Refining an antibody Fv against AlmF

The target is AlmF, the glycine carrier protein of a lipid A modification system in Gammaproteobacteria.

Target sequence: MKQAIENILIERLQTSIEGISSILTNKFFDEFDSFSFIDIVAKVESQFSAQINLFDMPLTMESSVNEVIDWLVSEVGE

Starting Fv, with each chain numbered sequentially: VH: QVQLQESGPGLVKPSETLSLTCTVSGYSITSSYEWNWIRQPFGKGLEWMGYITSKGRTKFNPSLKNRVTISRDTSKNQFSLKLSSVTAADTAVYYCARFNPLPGLDYWGQGTTVTVSS VL: DIQMTQSPSSLSASVGDRVTITCRASQDIYKYLNWYQQKPGKAPKLLIYYASSLESGVPSRFSGSGSGTDYTFTISSLQPEDIATYFCQQYFSIPVTFGGGTKLEIK

Co-folded model of the target and the binder:
């Protein structure tokens, strides 16, 4: 589940597993623009048949890449 | 409060380059968000031209056939539009606006009219 | 590019009428759709975002609904100050695209 979400980010940045690992503590919106965020959310919703409420999210413009990934994992359940 | 204001010449000759600047107050253009240019020809719909991100990356509308450049001066908290090889079809009101991933284009400048004429 | 087809292009209604405007996207936009009001000589003003969320300070007579490709904007009881042009806009993908607009007039 976490790896599948990381793969979506890897594809969006056209990078590698090592590339994502190196930026996990960076601000998400320094690495991804707002349209990338929107696309990632839609892809996660589609791939996992989930419905994500953006207006209840605990994220801010300062959230790290890892915090966004962990939030998406929590939204699709385990 | 966040405010955006366009400035630049109101008249540009055909084949020349249109140049506009957006001055932002109340928020740093290097902190977050995308900083956009949008235009509206008279009597027509709105057209998104492109943006520059808080990190300086740009994206442009392919319909403008690479005539668009967007840049910034972070010391003045400004971002700017250049549109090359203008024609009468580029006569429009030009807006700058901020993009926020939750509400979309949430703050707009008041707009500036640019006329392309001999 | 995602095409936004907005209808009607113009509309005349009386104060107190319910007004409905529609937008259809050429593909699924997953509710990433806004509605704007534009008065002459002014920038567009955001009214509704994410298909149905009301922007702060916007009167409750304005509402939005829809999903997939079909979206609707409603004024429940038209007021004289609502004379304007209304636009939809998708922000699911770049290029960001707008509907052609609906010019709303009072009879």
């Amino acid at each position: 589940m976490k790896q599948a979400i990381e793969n979506i980010l890897i594809e969006r940045l056209q990078t590698s597993i090592e590339g994502i690992s190196s930026i996990l503590t960076n601000k998400f919106f320094d690495e991804f623009d707002s349209f990338s965020f929107i696309d990632i959310v839609a892809k996660v919703e589609s791939q996992f048949s989930a419905q994500i409420n953006l207006f209840d999210m605990p994220l801010t413009m300062e959230s790290s890449v890892n915090e966004v990934i962990d939030w998406l994992v929590s939204e699709v359940g385990e | 409060q966040v405010q955006l204001q366009e400035s630049g010449p109101g008249l540009v000759k055909p084949s020349e380059t249109l140049s506009l600047t957006c001055t932002v107050s109340g928020y740093s253009i290097t902190s977050s968000y995308e900083w956009n240019w949008i235009r509206q020809p008279f009597g027509k719909g709105l057209e998104w031209m492109g943006y520059i991100t808080s990190k300086g990356r740009t994206k442009f509308n392919p319909s403008l056939k690479n005539r668009v450049t967007i840049s910034r001066d972070t010391s003045k908290n400004q971002f700017s539009l250049k549109l090359s090889s203008v024609t009468a079809a580029d006569t429009a009101v030009y807006y700058c606006a901020r993009f926020n991933p939750l509400p979309g284009l949430d703050y707009w400048g008041q707009g500036t009219t640019v006329t392309v004429s001999s | 590019d995602i095409q936004m087809t907005q209808s009607p292009s113009s509309l005349s209604a009386s104060v107190g009428d319910r007004v409905t405007i529609t937008c259809r996207a050429s593909q699924d936009i997953y509710k990433y759709l806004n509605w704007y009001q534009q008065k002459p000589g002014k920038a567009p003003k955001l009214l509704i975002y994410y298909a149905s969320s009301l922007e702060s300070g916007v009167p409750s007579r304005f509402s939005g609904s829809g999903s997939g490709t079909d979206y609707t904007f409603t004024i429940s009881s038209l007021q004289p100050e609502d004379i304007a042009t209304y636009f939809c806009q998708q922000y699911f993908s770049i290029p960001v695209t707008f509907g052609g607009g609906t010019k709303l007039e009072i009879k």

All structures and outcomes described here are computed predictions, and none has been tested in the laboratory.

The first step makes three replacements, heavy T53->Y, light Y91->W and light F92->Y, and predicted binding is greatly reduced. In the starting design, light Y91 and F92 both rest against target I38, F92 also reaches target A42, and heavy T53 grazes target D33. The variant cannot be placed reliably on the target. All three side chains grow, so crowding is a plausible cause. The starting design remains the reference, the best design so far, on which each step is built and against which it is judged.

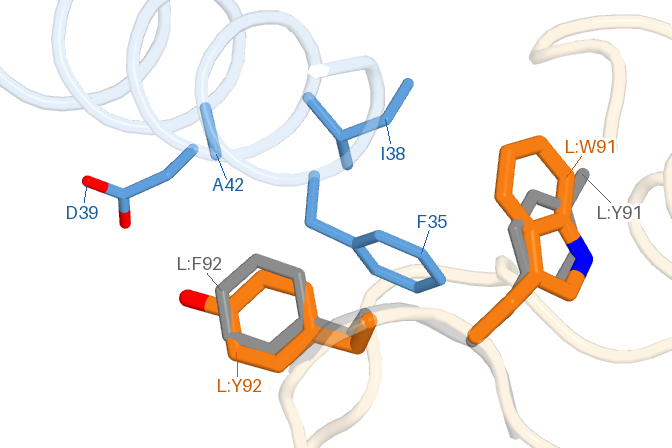
Light F92->Y and Y91->W beside target F35, I38, D39 and A42, with old side chains in gray, new ones in orange and target residues in blue. Throughout, dashed lines are the polar contacts of just the one model drawn; some don't hold up in repeat predictions, and the text doesn't count them.

Step 2 pairs heavy E34->L with light Y32->G. The modelled interaction gets much weaker. Heavy E34 hydrogen-bonds to both the backbone and the side chain of target S34, while light Y32 covers target I38 and L54. A leucine side chain cannot form those bonds, and glycine has nothing to lay over a hydrophobic patch. Either loss could explain why no dependable complex emerges, and both replacements are dropped.

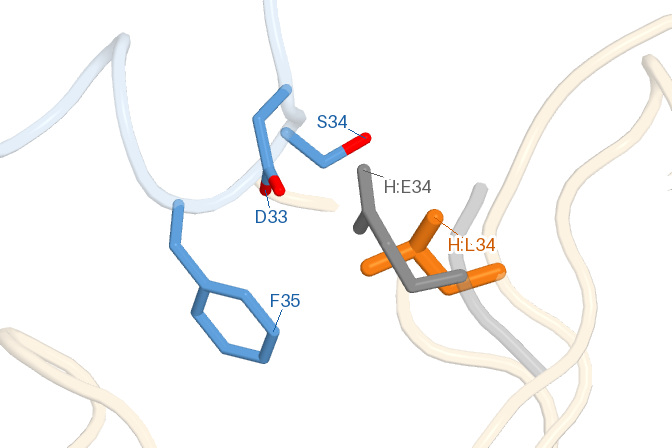
Heavy E34->L with target D33, S34 and F35.

In step 3, heavy S32->G, light L33->F and light I94->P go in together, and predicted binding is improved. Heavy G32 only brushes target M61, which the serine lay against. Light P94 keeps the isoleucine's contact with target F35, and light position 33 has no stable target contact before or after. Nearby, heavy P101 gains contact with target F37 and I38, while heavy S31 loses its backbone hydrogen bond to target K27. Closer seating of heavy P101 against the hydrophobic helix may account for the gain, though no single replacement can be credited. All three are carried forward in the new reference.

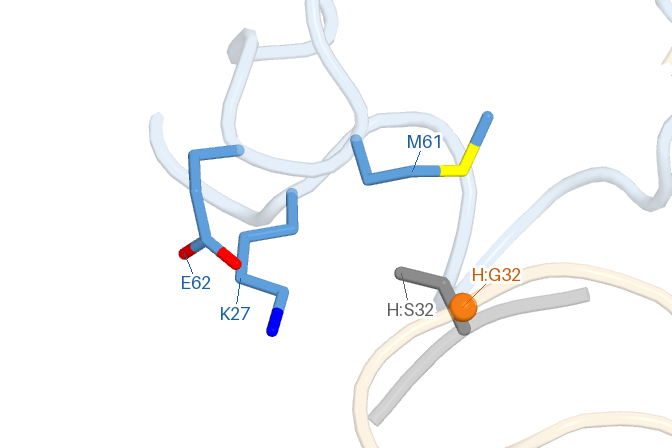
Heavy S32->G with target K27, M61 and E62.

Step 4 tries heavy Y51->H and light Y32->L, which sharply reduce predicted binding. Heavy Y51 does two jobs in the reference, hydrogen-bonding to target D33 and leaning on target F35. Histidine is shorter and may not reach both, while leucine at light 32 offers target I38 and L54 no broad aromatic face. The variant's placement is too uncertain to show which matters more, and the reference stands.

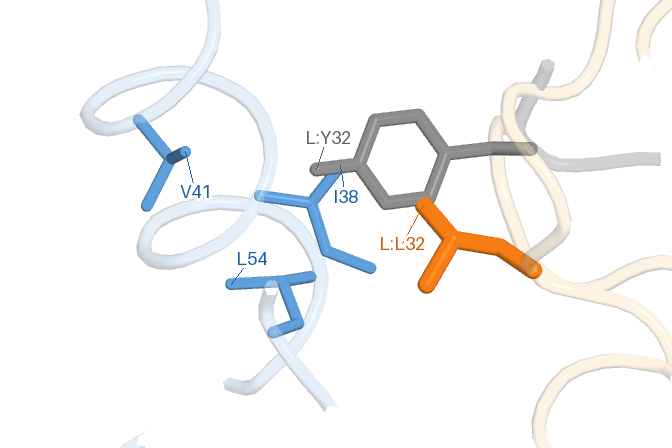
Light Y32->L with target I38, V41 and L54.

Step 5 repeats light Y32->L, now with heavy Y33->R. The modelled interaction is again far weaker, with no trustworthy bound arrangement. Heavy Y33 normally lies against target M61, and methionine generally suits an aromatic neighbour better than a charged one. The shared replacement in this step and the previous one casts suspicion on light L32, but it is never tested alone.

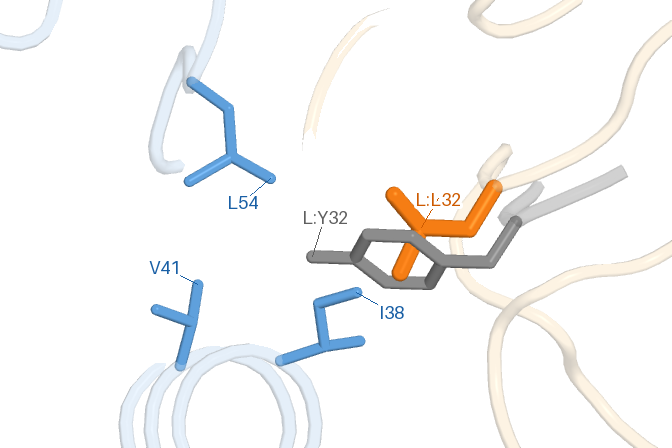
Target I38, V41 and L54 around light Y32->L.

With heavy T53->S, S54->A and F99->L in step 6, predicted binding is essentially unchanged. Heavy positions 53 and 54 give up only glancing contacts, with target D33 and F29 respectively. Heavy F99 touches target S34, F35 and I38, whereas leucine keeps only F35. Heavy K59 also comes near the like charge of target R12. In this combination, then, a smaller hydrophobic residue can stand in for the ring at heavy 99. It brings no advantage, so the reference is kept.

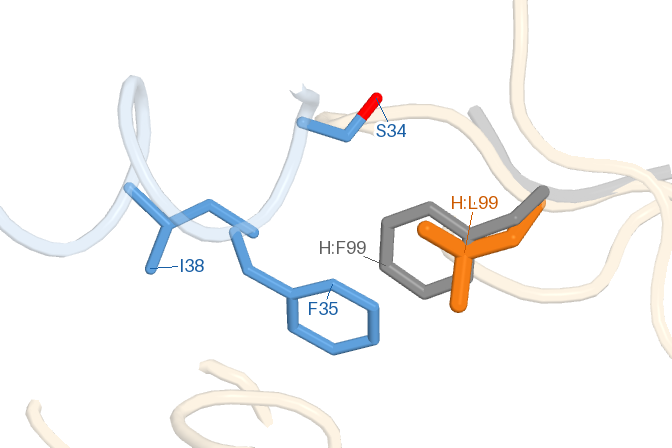
Heavy F99->L with target S34, F35 and I38.

Step 7 introduces heavy G32->E, Y33->F and P101->G, and the modelled interaction weakens greatly. In the reference, heavy P101 nestles among target S34, F37, I38 and M61, with heavy Y33 and, faintly, G32 also meeting M61. Glycine removes the proline's contact surface and loosens the loop, while glutamate puts a charge beside the methionine. Both are reasonable suspects, but the variant gives no reliable structure in which to check them.

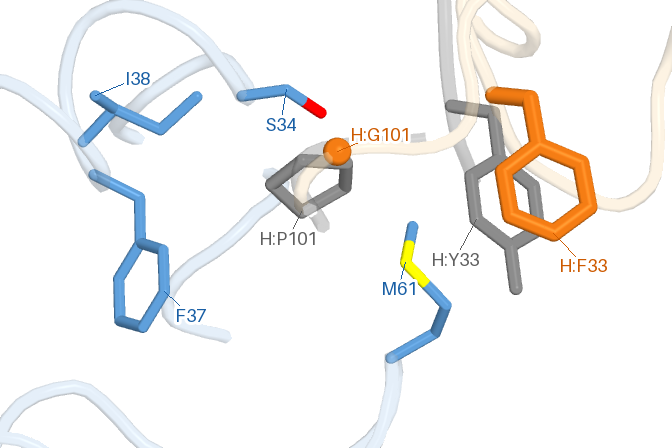
Heavy P101->G and Y33->F with target S34, F37, I38 and M61.

Step 8 combines the reversion heavy G32->S with heavy F99->S and light Y32->V. Predicted binding falls steeply. Heavy S32 regains its contact with target M61, but heavy S99 holds none of the phenylalanine's contacts, and light V32 reaches target I38 without L54. Heavy P101 also loses target I38, and heavy L102 trades target F55 for M57. The smaller side chains appear to hollow out the hydrophobic centre, and new contacts such as heavy K59 with target F35 do not make up for it.

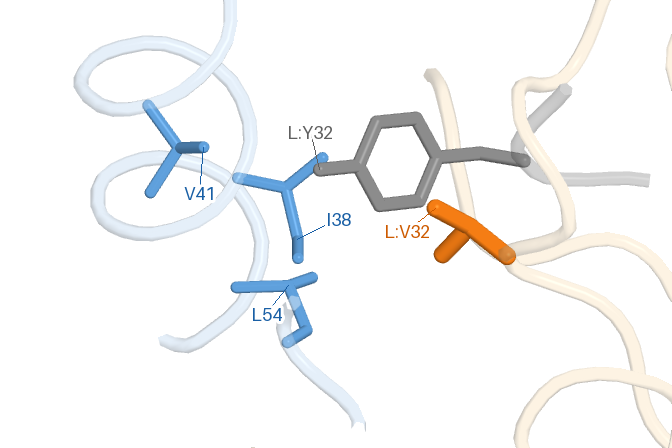
Light Y32->V with target I38, V41 and L54.

Heavy S54->G and light Y91->K make up step 9, and the modelled interaction gets weaker. Heavy position 54 loses a faint touch on target F29. Light K91 leaves target I38, hydrogen-bonding to target S34 and lying along F35 instead, and the Fv shifts. Heavy K55 gains a salt bridge to target E31 and heavy G32 a backbone hydrogen bond to target D30, but heavy R57 loses its bond to the D30 backbone, and heavy F99 comes away from target F35 and I38. The new polar contacts seem a poor exchange for the hydrophobic fit.

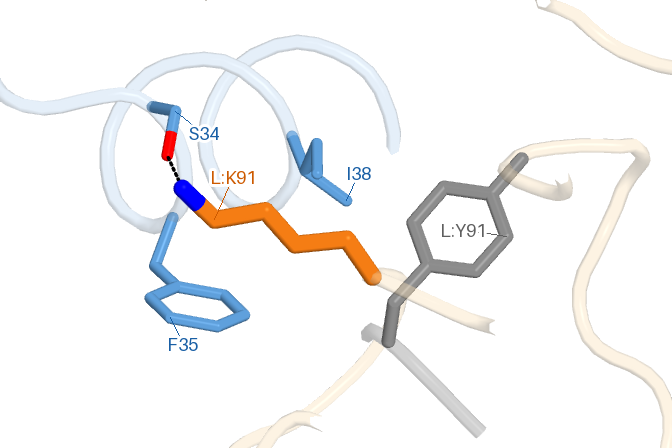
Light Y91->K with target S34, F35 and I38.

Step 10 makes light Y49->K and S93->D, and predicted binding is reduced. Light 49, a framework position, contacts target F55 as either tyrosine or lysine, and light D93 loses only the serine's slight touch on target F35. These contacts do not explain the decline well. One possibility is that charged groups are unwelcome beside the two target phenylalanines.

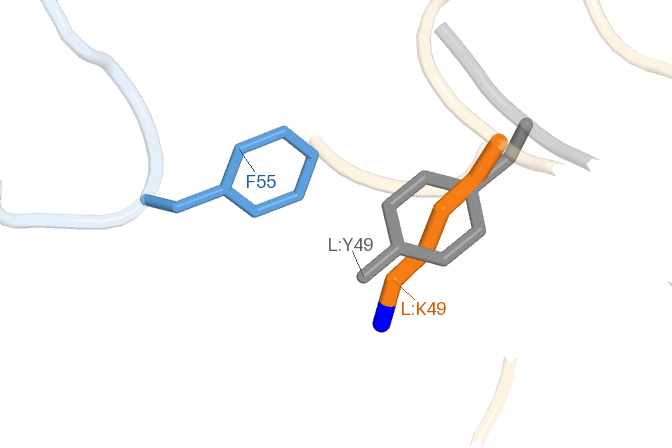
Light Y49->K with target F55.

In step 11, heavy S31->L, heavy F99->Y and light Y50->V leave the modelled interaction much weaker. Heavy position 31 merely swaps marginal contacts with target M61 and E62 for one with K27. Heavy Y99 keeps target S34 but loses F35 and I38, and light V50 keeps target L54 but loses F55. Heavy P101 also parts from target F37 and I38, and heavy L102 from target F55. This broad loss of hydrophobic contact probably outweighs the gains, which include a salt bridge from heavy K55 to target D30.

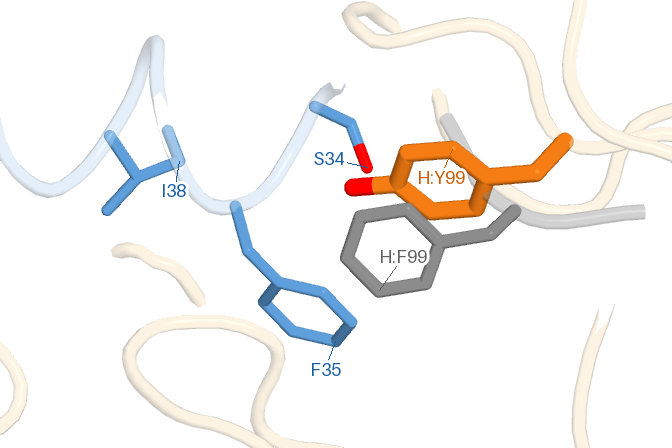
Heavy F99->Y with target S34, F35 and I38.

Step 12 tests heavy G32->F with light P94->Y. Predicted binding is greatly reduced, and the Fv finds no well-defined position. In the reference, heavy G32 sits at the edge of target M61 and light P94 against target F35. Large rings may not fit at these sites, and replacing a glycine and a proline may also reshape their loops.

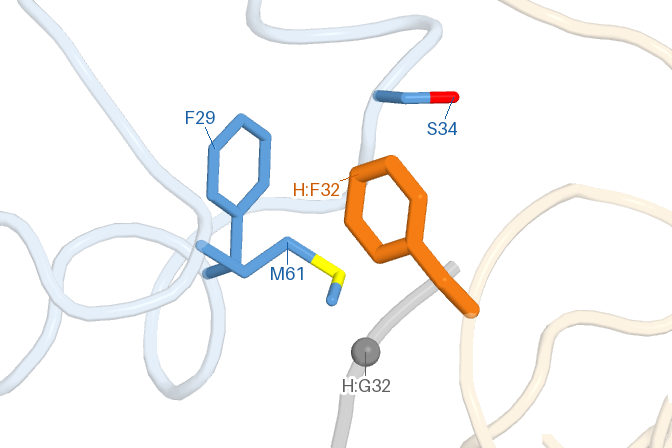
Heavy G32->F with target F29, S34 and M61.

Step 13 brings heavy F99->I and light S53->Y, and the modelled interaction gets far weaker. Heavy I99 retains only target F35, light Y53 meets target F55 as the serine does, and heavy P101 loses target I38. Leucine at heavy 99 has the same reduced contacts in step 6 with no net penalty, so losing the ring is not a sufficient explanation. Isoleucine's branching next to the backbone may disturb the loop, or the larger residue at light 53 may be responsible.

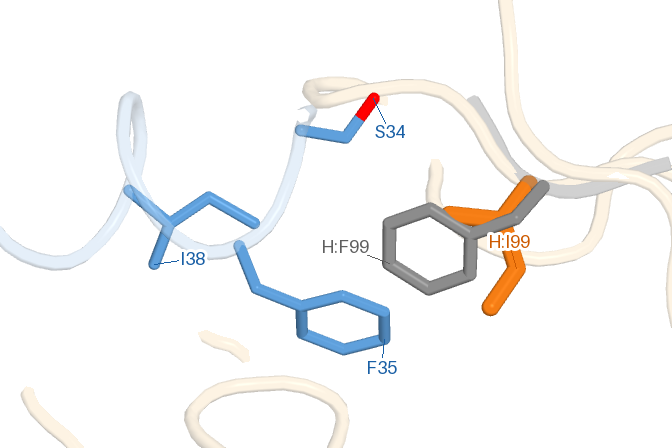
Heavy F99->I with target S34, F35 and I38.

For step 14, the replacements are heavy E34->I, heavy L102->I and light S53->W. Predicted binding drops sharply, and the bound arrangement becomes uncertain. As in step 2, a nonpolar residue at heavy 34 cannot supply the hydrogen bonds to target S34. Heavy L102 ordinarily contacts target L54 and F55, and light S53 also meets F55, so a changed shape and added bulk around that loop could contribute as well.

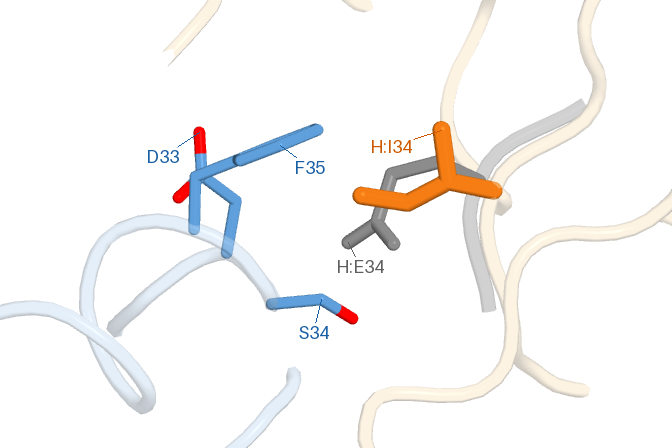
Heavy E34->I with target D33, S34 and F35.

Step 15 makes heavy Y27->R, Y51->D and F99->R, and the modelled interaction weakens. Heavy position 27 loses a marginal contact with target M61. Heavy D51 no longer hydrogen-bonds to target D33, a fellow acid, and scarcely reaches target F35. Heavy R99 hydrogen-bonds to target S34 and stays against F35 but loses I38. Although heavy L102 and K59 pick up contacts, heavy P101 leaves target F37 and I38, and heavy R57 loses its bond to the target D30 backbone. As in step 9, a new bond to target S34 does not appear to repay the losses around it.

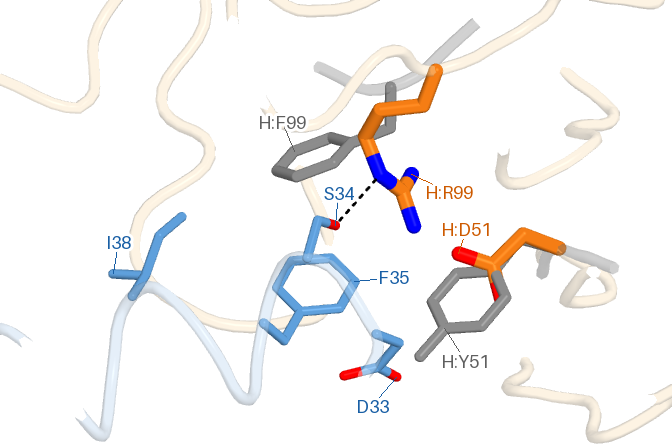
Heavy F99->R and Y51->D with target D33, S34, F35 and I38.

In step 16, heavy Y51->F is paired with light V96->N, and predicted binding is reduced. Heavy F51 still lies against target D33 and F35, but without the hydroxyl it has no hydrogen bond. Light N96 stays beside target F35, now presenting a polar amide to the ring. Heavy K55 and K59 gain salt bridges to target D30 and D33 respectively, while heavy F99 loses target F35 and I38 and heavy P101 loses target F37. Added salt bridges again seem unable to offset a looser centre.

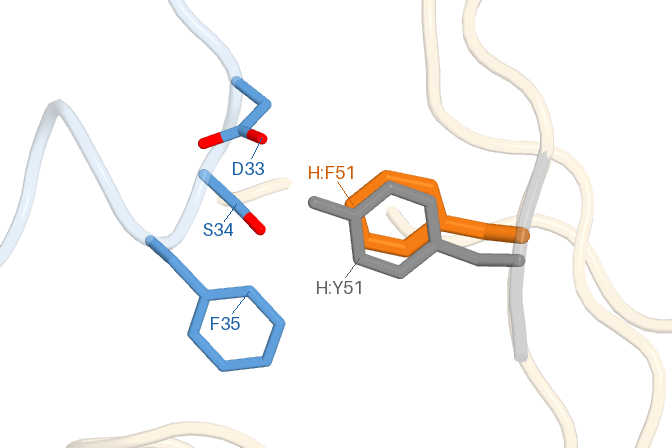
Heavy Y51->F with target D33, S34 and F35.

Step 17 applies heavy K55->A and N100->D to the reference, still the design from step 3. The modelled interaction gets stronger. Heavy A55 keeps the lysine's contact with target D30, and heavy position 100 has no stable target contact in either form, so the contacts do not explain the gain. Alanine may keep the contact without having to restrain a long, flexible chain, or aspartate may help set the loop that carries heavy F99, P101 and L102. Both replacements enter the reference.

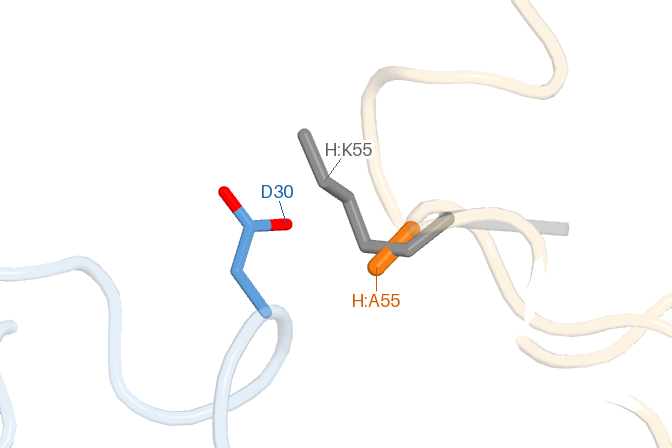
Heavy K55->A with target D30.

This design is the best overall. It carries heavy S32->G, K55->A and N100->D with light L33->F and I94->P. Its predicted binding is greatly improved over the start, and its interface is modelled with confidence.

Final Fv: VH: QVQLQESGPGLVKPSETLSLTCTVSGYSITSGYEWNWIRQPFGKGLEWMGYITSAGRTKFNPSLKNRVTISRDTSKNQFSLKLSSVTAADTAVYYCARFDPLPGLDYWGQGTTVTVSS VL: DIQMTQSPSSLSASVGDRVTITCRASQDIYKYFNWYQQKPGKAPKLLIYYASSLESGVPSRFSGSGSGTDYTFTISSLQPEDIATYFCQQYFSPPVTFGGGTKLEIK

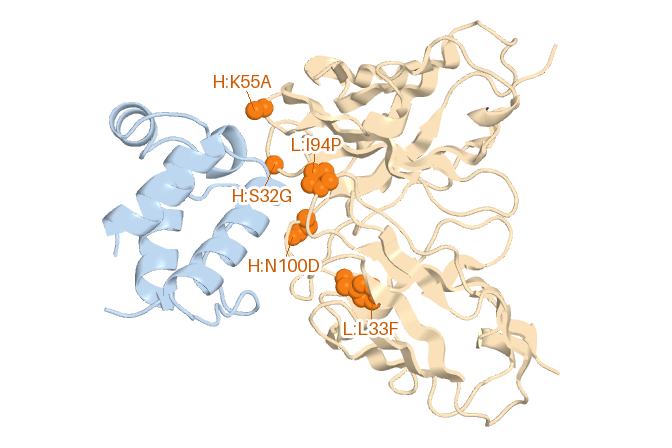
The whole final complex, with the target in pale blue, the Fv in pale orange and side chains that differ from the start as orange spheres.

The predictions favor a binder that closely covers AlmF's hydrophobic surface, although every step changes several residues and the preferences at single positions are therefore inferences. Heavy P101 sits among target F29, S34, F37, I38 and M61, and its contact with F37 or I38 disappears in many variants with reduced predicted binding. Heavy 99 suits phenylalanine, with leucine tolerated in one combination. Aromatic light Y32, Y91 and F92 surround target I38, while compact, nonpolar light P94 and V96 meet target F35. Heavy L102 and light Y49 and Y50 cover the target loop at L54 and F55, and heavy Y33 covers target M61.

Beside that surface, the favored designs keep specific hydrogen bonds: glutamate at heavy 34 for target S34, tyrosine at heavy 51 for target D33, and arginine at heavy 57 for the target backbone around D30 and E31. Small residues serve well at heavy 32 and 55. The predictions argue against shrinking light Y32, making heavy 34 nonpolar, adding bulky rings in place of compact interface residues, or putting charges against target F35, I38 and F55. They also disfavor new salt bridges that come at the expense of the hydrophobic fit.